The target was a DUF6974 domain-containing protein from a SAR116 cluster bacterium, and the sequence used may represent one domain of it: MKSSLINHTVVEFPSEELLELRKRQLLEVSDEFFAKASKMGLLRYTISKIWNKTEAHKLCFTFEYKDEKSYKDCQKFIEQWAKTTDKSSVPRKAFANRGVIIADYNSD

Its binding site combined a helical face, rich in charged side chains, with neighbouring strands and loops. The starting design was a helical minibinder of 87 residues: MESEEDFKEFFEVLMRDEVRDVVREMAAGEGSEGALEDRLKAIESFAELLAKERGYEDLIDELLEKVEKRMEEYYEEFLEEYRRRNQ

Structure prediction before any mutation:
């Protein structure tokens, strides 16, 4: 099954300590998050730590959605998830980049 | 598989997401003048392109007619929410 839409979001933190705190919070609930979101058409979800900028404290999120319906369903779920199970007061800035996948290659 | 209603709802969610991003960027000190207008123009262009690609050309005028009003409504909603959280 191929993804058609992508959200690539970079999240910046004021310090490495706050990044590590948020990372820990995220990993506590990420299995449950994906288990639920994948049923709505989220095909791939990654969280990565940006390592090659020593003065930057950034996590990078990738969301790949099957189609427009899946994007709609997932985003509604994500909004509620962020208000409940994954509510966090850790200060951060998010910069979302939303795209349409025009070429998609997988080794499998 | 997808209905006209699902396609319209996709754009409602998209508009809401884009406006939320604008407000969040502004609250974080990263806002730029005209950011909401830029996102509005981007959504209008995308709606036309995607509607043509998905076979919903008949919906383009309806979608474009509503974009500015809907995004301004979401903008006021998120600004009000932000102010309440910071009291």
């Amino acid at each position: 099954m191929k993804s058609s839409l992508i959200n690539h979001t970079v999240v910046e933190f004021p310090s490495e300590e706050l990044l590590e705190l948020r990372k820990r919070q995220l990993l506590e609930v990420s299995d449950e998050f994906f288990a639920k979101a994948s049923k709505m058409g989220l095909l791939r979800y990654t969280i990565s730590k940006i390592w090659n900028k020593t003065e930057a404290h950034k996590l990078c999120f990738t969301f790949e959605y099957k189609d427009e319906k899946s994007y709609k369903d997932c985003q509604k779920f994500i909004e509620q998830w962020a208000k409940t199970t994954d509510k966090s007061s850790v200060p951060r800035k998010a910069f979302a980049n939303r795209g349409v996948i025009i070429a998609d290659y997988n080794s499998d | 598989m997808e209905s006209e209603e699902d396609f319209k709802e996709f754009f409602e969610v998209l508009m809401r997401d884009e406006v939320r991003d604008v407000v969040r960027e502004m609250a974080a000190g990263e806002g730029s003048e005209g950011a909401l207008e830029d996102r509005l123009k981007a959504i209008e262009s995308f709606a036309e392109l995607l509607a043509k690609e998905r076979g919903y050309e008949d919906l383009i005028d309806e979608l474009l007619e509503k974009v500015e009003k809907r995004m301004e409504e979401y903008y006021e909603e998120f600004l009000e929410e932000y102010r309440r959280r910071n009291q």

All structures and binding outcomes described here came from prediction, and none was measured. In the starting model, the binder's first helix lay along the target helix bearing Glu68, Tyr71, Lys72, Gln75, Lys76 and Glu79, and continued towards the strand residues Lys93, Phe95 and Arg98. The binder's second helix met target Val100 and Glu68. Each variant was made from the current lead, the best design up to that point, and compared with it.

Replacing Glu2 with Val, in the binder's N-terminal loop, increased predicted affinity. The glutamate had only grazed target Lys69, whereas the valine rested against target Asp67. A compact nonpolar side chain may have suited this edge better than an acid near the target's own acidic residues. This variant became the current lead.

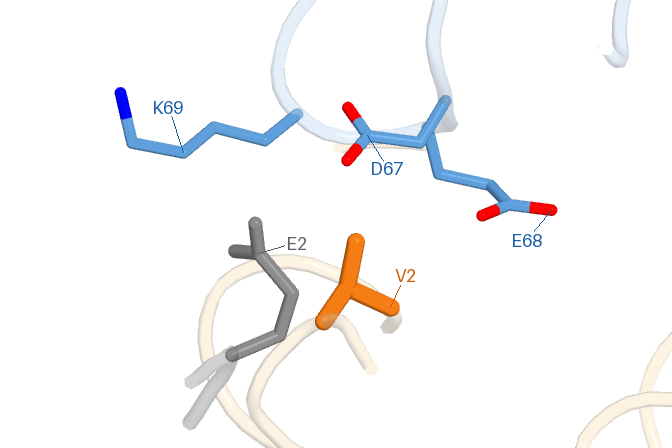
Glu2 to Val beside target Asp67, Glu68 and Lys69, with the old side chain in gray, the new one in orange and target residues in blue. These views use one predicted model apiece and draw its polar contacts as dashes; the text goes by what most predictions agree on, which may be fewer bonds.

Glu9 to Pro, in the first helix, was predicted to be severely damaging and was discarded. The glutamate had lain against target Lys72 and formed a salt bridge with it; with proline, no reliable bound arrangement emerged. Proline lacks both the charge and the backbone amide hydrogen that a helix uses, so it probably disturbed the helix as well as the ion pair.

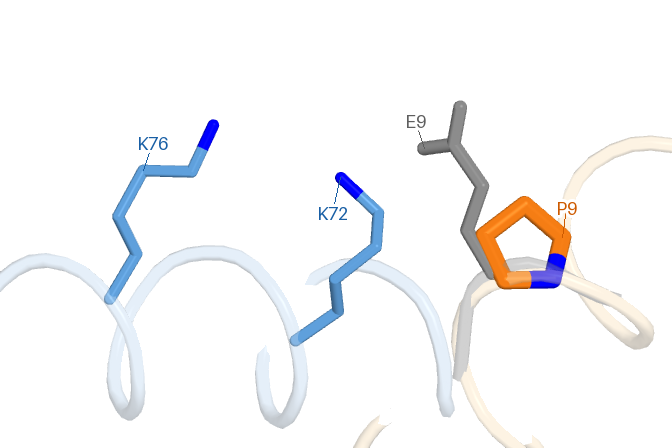
Glu9 to Pro, shown with target Lys72 and Lys76.

The calculation strongly disfavored Asp6 to Leu, one turn earlier, and the lead was retained. The aspartate had sat against target Lys69 and Lys72, pairing with the charge of the latter. Leucine is similar in shape but cannot compensate a lysine's charge, which may explain why the binder could no longer be placed with confidence.

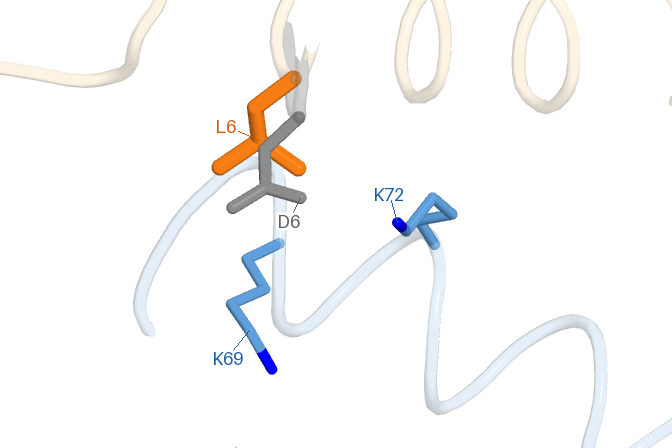
Asp6 to Leu, shown with target Lys69 and Lys72.

A variant combining Leu49 to Tyr and Glu53 to Lys, both in the second helix, ranked better and became the current lead. Leu49 had made no consistent contact, while the longer tyrosine just reached target Val100 and Ile102. Position 53 brushed Val100 both before and after. These faint contacts offered little explanation, and the gain could not be assigned to either replacement.

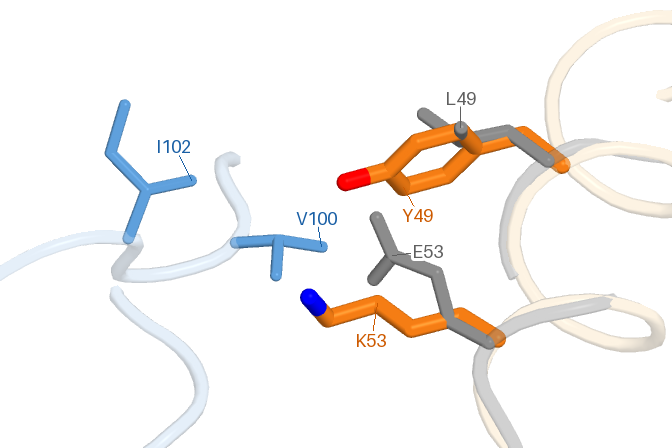
Leu49 to Tyr and Glu53 to Lys, shown with target Val100 and Ile102.

Predicted affinity fell sharply when Glu9 to Asp was paired with Phe10 to Leu, and neither was kept. Glu9 had formed salt bridges with target Lys72 and Lys76, and Phe10 had nestled against target Leu5, Glu68 and Tyr71. No trustworthy complex was obtained. Both replacements preserved chemical character while shortening reach, but this variant alone could not separate their effects.

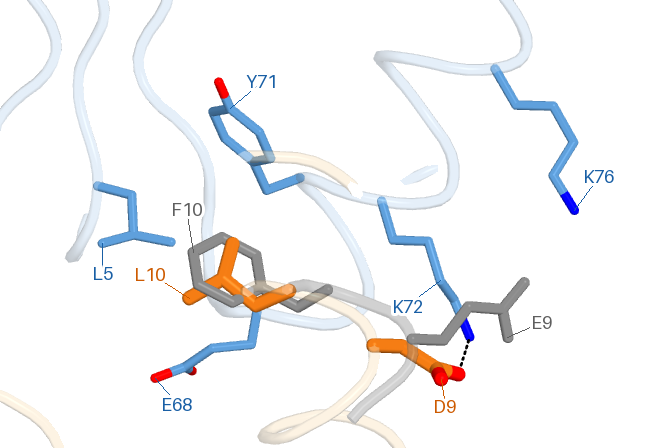
Glu9 to Asp and Phe10 to Leu, shown with target Leu5, Glu68, Tyr71, Lys72 and Lys76.

Phe46 to Ile, in the second helix, was predicted to strengthen binding and was carried forward. Both side chains packed against target Val100. With isoleucine, however, binder Tyr49 also settled onto Val100, while binder Leu50 lost its contact with target Glu68. The smaller side chain may have allowed the helix to sit more closely on this hydrophobic strand residue.

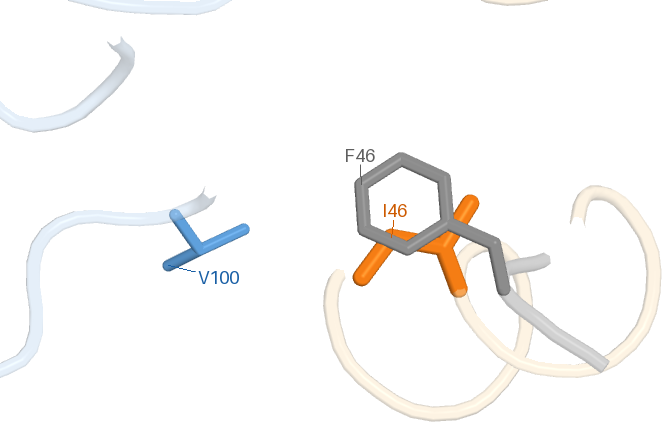
Phe46 to Ile, shown with target Val100.

Glu44 to Val, also in the second helix, was predicted to be tolerated, with essentially no change in rank. Neither residue engaged the target consistently, so the lost charge had no evident role at the interface. The current lead kept its glutamate.

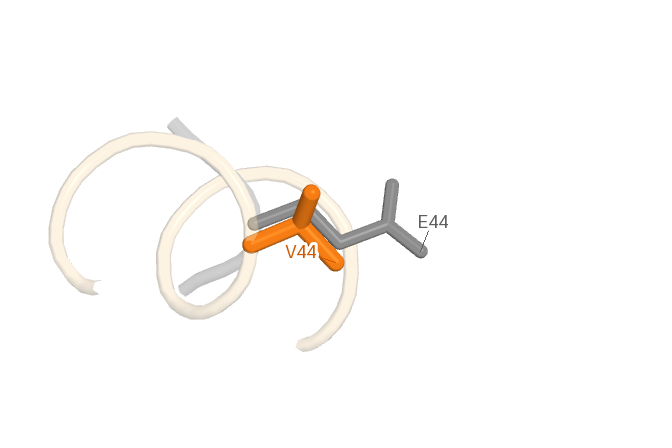
Glu44 to Val, with no target residue close enough to be drawn.

Together, Asp17 to Leu and Glu30 to Tyr left predicted affinity about the same and were not adopted. In the first helix, Leu17 exchanged the aspartate's hydrogen bonds to target Tyr71 and Gln75 for packing on the same residues. In the following loop, Tyr30 stayed against target Lys93 and Phe95, giving up the salt bridge to Lys93 but hydrogen bonding to the backbone of target Ala94. Binder Arg20 lost its salt bridge with target Glu79 and approached the like charge of target Arg98. Gains and losses may have cancelled.

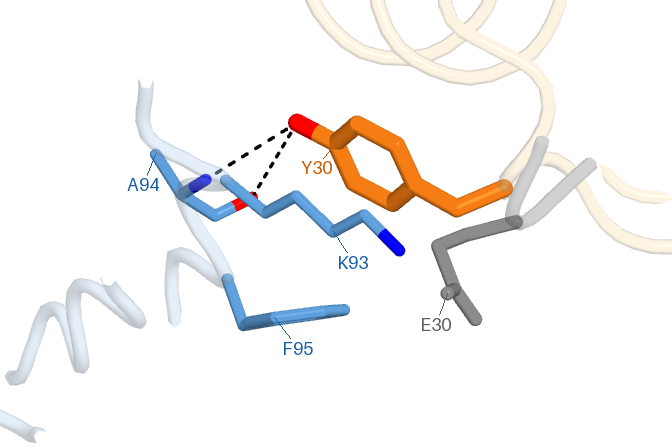
Glu30 to Tyr, shown with target Lys93, Ala94 and Phe95.

Asp17 to Ser with Ala28 to Leu ranked far worse, leaving the lead unchanged. The short serine lost the hydrogen bonds to target Tyr71 and Gln75 and only skimmed the surface. Leu28, late in the first helix, still touched target Lys93 but lacked the alanine's backbone hydrogen bond to it. Binder Arg16 and Arg20 both lost their salt bridges with target Glu79, suggesting that the pair of replacements had loosened the middle of the helix.

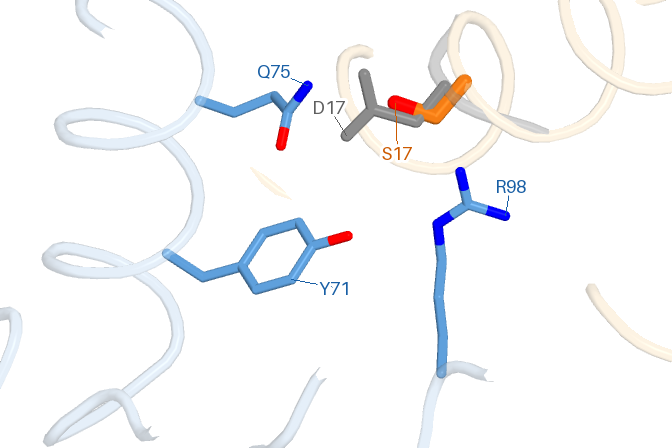
Asp17 to Ser, shown with target Tyr71, Gln75 and Arg98.

Arg16 to Leu was predicted to weaken binding greatly and was rejected. The arginine had reached from the first helix to form a salt bridge with target Glu79, whereas leucine found no stable partner. Binder Glu9 and Val13 also lost contact with target Lys76, so the ion pair may have helped hold the two helices together.

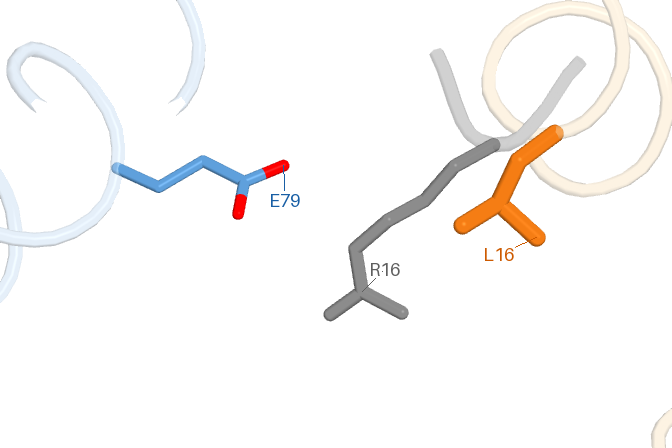
Arg16 to Leu, shown with target Glu79.

The replacement of Phe7 by Tyr, early in the first helix, decreased predicted affinity and was not retained. Phenylalanine had packed against target Glu68, but tyrosine had no lasting contact. Binder Val2 and Leu50 moved onto Glu68, while binder Arg54 lost its packing there and Glu9 its salt bridge with target Lys76. The added hydroxyl appeared to have upset the local fit.

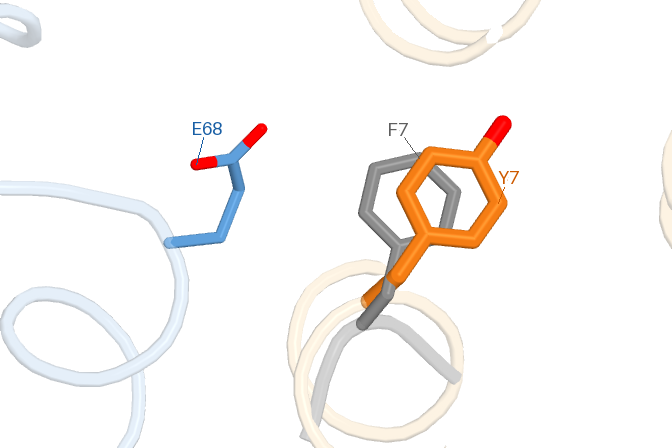
Phe7 to Tyr, shown with target Glu68.

On its own, Phe10 to Leu was strongly disfavored by the calculation and was dropped. Without the ring lying against target Leu5, Glu68 and Tyr71, the complex was not confidently modelled. Hydrophobicity alone therefore seemed insufficient here, and this replacement could have accounted for the earlier result in combination with Asp9.

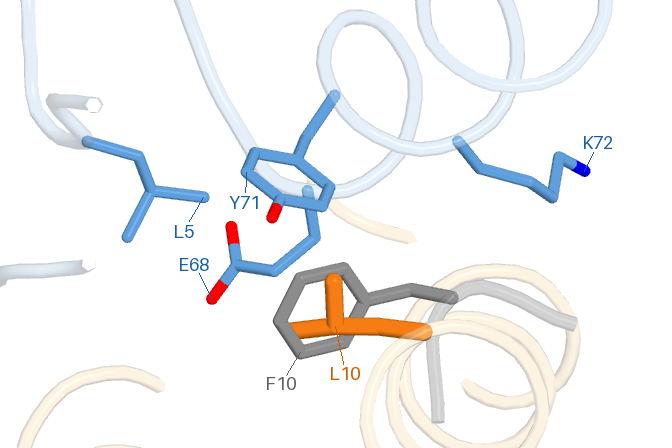
Phe10 to Leu, shown with target Leu5, Glu68, Tyr71 and Lys72.

Phe7 to His together with Phe10 to Tyr ranked worse than the current lead, which stood. Tyr10 preserved the contacts with target Leu5, Glu68 and Tyr71, but His7 lost the one with Glu68. Binder Asp6 no longer packed on target Lys72, and binder Glu9 and Val13 drew away from target Lys76. A ring at position 10 apparently sustained the bound arrangement, although the cost could have come from either of the more polar rings.

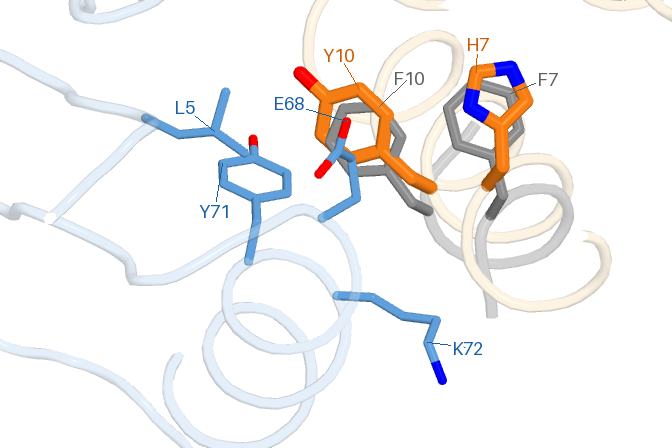
Phe7 to His and Phe10 to Tyr, shown with target Leu5, Glu68, Tyr71 and Lys72.

The combination of Val19 to Ala and Ala28 to Gln was predicted to be advantageous and became the current lead. Position 19 made no regular contact in either form, though alanine generally suits a helix better than valine. Gln28 maintained the packing on target Lys93 and hydrogen bonded to the backbone of target Ala94, in place of the alanine's backbone bond to Lys93. Either the better helix former or the longer polar side chain might have contributed.

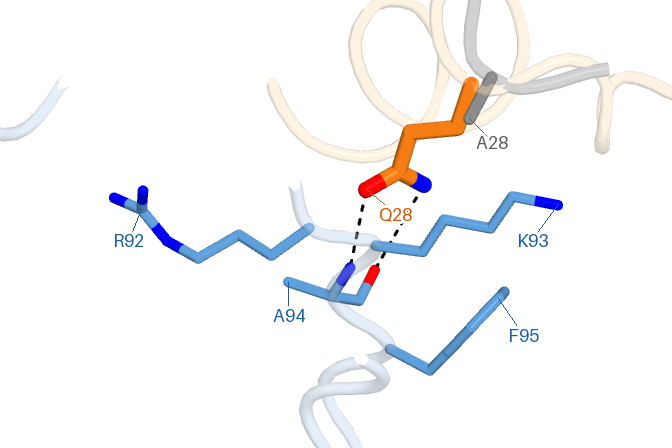
Ala28 to Gln, shown with target Arg92, Lys93, Ala94 and Phe95.

Predicted affinity decreased with Asp17 to Met, and the aspartate was kept. Its hydrogen bonds to target Tyr71 and Gln75 gave way to glancing contacts with target Gln75 and Arg98. Unlike the earlier leucine, methionine did not pack on the former partners, so it probably offered little in return for the lost bonds.

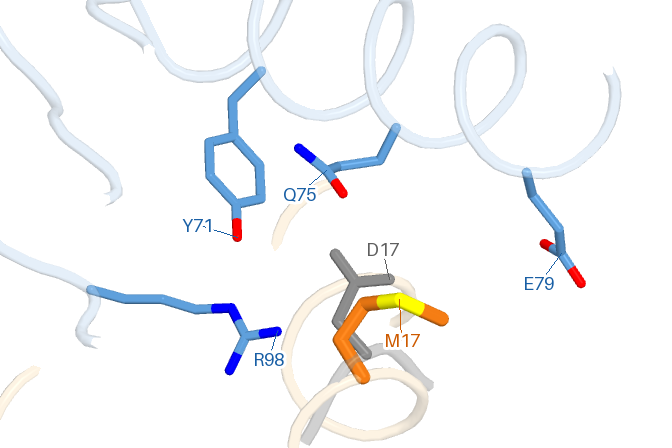
Asp17 to Met, shown with target Tyr71, Gln75, Glu79 and Arg98.

Gln28 to Gly with Glu30 to Gln was disfavored by the calculation and set aside. Glycine formed a backbone hydrogen bond to target Lys93 but lost the packing there and the bond to target Ala94. The neutral Gln30 retained neither the salt bridge with Lys93 nor the contact with target Phe95. Both losses plausibly loosened the hold on this strand.

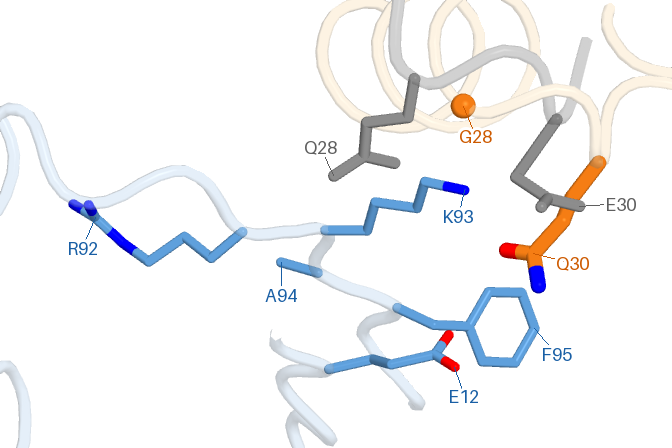
Gln28 to Gly and Glu30 to Gln, shown with target Arg92, Lys93, Ala94 and Phe95.

Phe10 to Glu, combined with Glu81 to Asn, was predicted to be highly damaging, and both were discarded. No dependable binding mode remained. Glu81, in the third helix, had not engaged the target, whereas the replacement at position 10 removed the ring from target Leu5 and Tyr71 and introduced an acid near target Glu68. It was the likelier cause, though it was not tested alone.

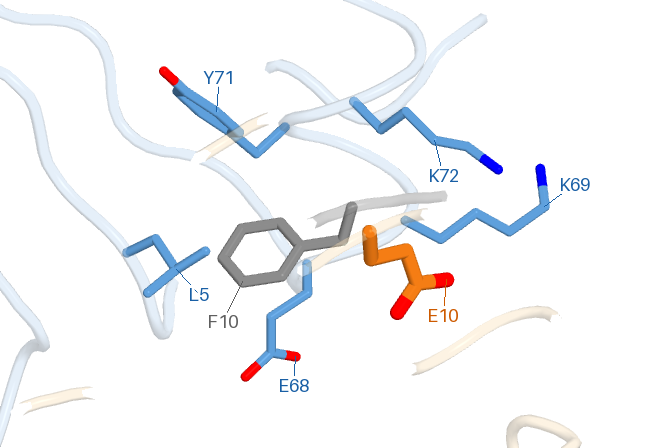
Phe10 to Glu, shown with target Leu5, Glu68, Lys69, Tyr71 and Lys72.

A large fall in predicted affinity followed Asp6 to Tyr with Asp21 to Gly, so the lead was unchanged. Tyr6 still lay against target Lys69 and Lys72 but could not form the salt bridge. Gly21 lost the salt bridge with target Arg98, and binder Glu18 ceased to pack on that residue. A new hydrogen bond from binder Arg54 to target Ser4 apparently did not make up for removing acids from both basic patches.

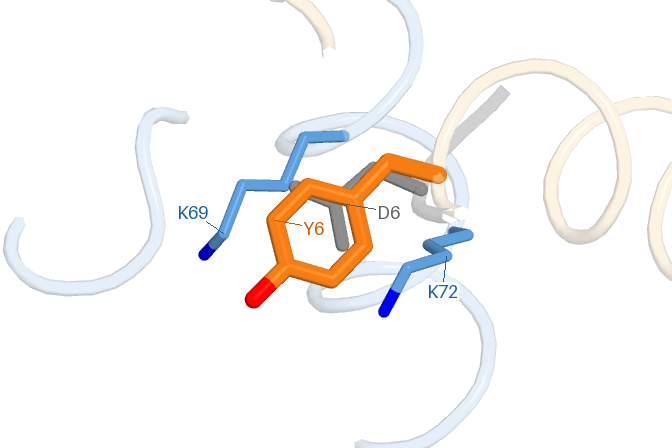
Asp6 to Tyr, shown with target Lys69 and Lys72.

Glu9 to Leu with Gln28 to Ser ranked worse and was not carried forward. Leu9 packed on target Lys72 without pairing with its charge. Ser28 touched target Lys93 and made a backbone hydrogen bond to it, but lost the bond to target Ala94. Binder Val13, Leu14 and Glu18 also lost packing on target Lys76, Tyr71 and Arg98, respectively, suggesting a looser fit along the first helix.

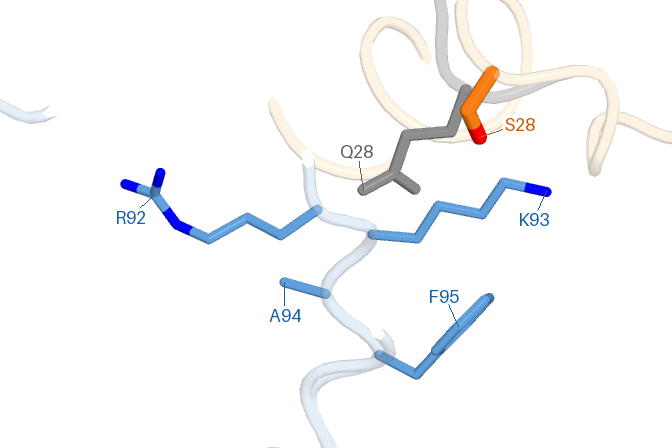
Gln28 to Ser, shown with target Arg92, Lys93, Ala94 and Phe95.

The best design overall thus carried Glu2 to Val, Val19 to Ala, Ala28 to Gln, Phe46 to Ile, Leu49 to Tyr and Glu53 to Lys. It ranked far better than the starting design and had a confidently predicted interface. Its sequence was: MVSEEDFKEFFEVLMRDEARDVVREMAQGEGSEGALEDRLKAIESIAEYLAKKRGYEDLIDELLEKVEKRMEEYYEEFLEEYRRRNQ

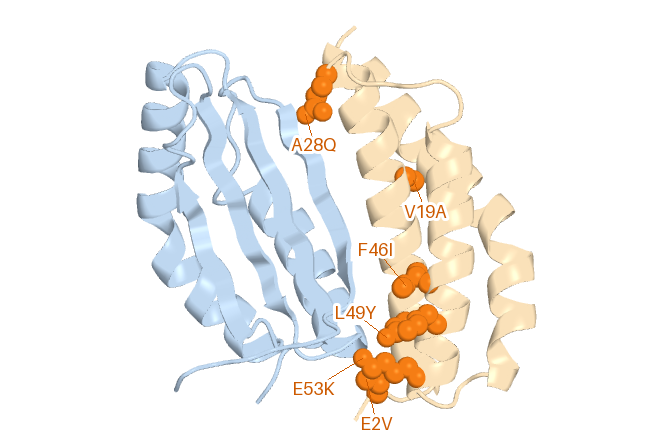
The final complex, with the target in pale blue, the binder in pale orange and the side chains that differ from the start as orange spheres.

Taken together, the predictions favored a first helix with an aromatic anchor flanked by complementary charges. Binder Phe10 supplied the anchor against target Leu5, Glu68 and Tyr71, supported by nonpolar Phe7, Val13 and Leu14. Binder Asp6 and Glu9 paired with target Lys72, Arg16 and Arg20 with target Glu79, and Glu18 and Asp21 with target Arg98, while binder Asp17 hydrogen bonded to target Tyr71 and Gln75. At the margins, the favored design placed valine at position 2 against target Asp67, glutamine at 28 and glutamate at 30 against the target's Lys93 to Phe95 strand, and isoleucine at 46 and tyrosine at 49 over target Val100, although positions 28, 30 and 49 were never varied alone. The calculations argued against proline in the first helix, a non-aromatic residue at position 10, a more polar ring at position 7, and hydrophobic replacements at positions 6 and 16 that sacrificed a salt bridge.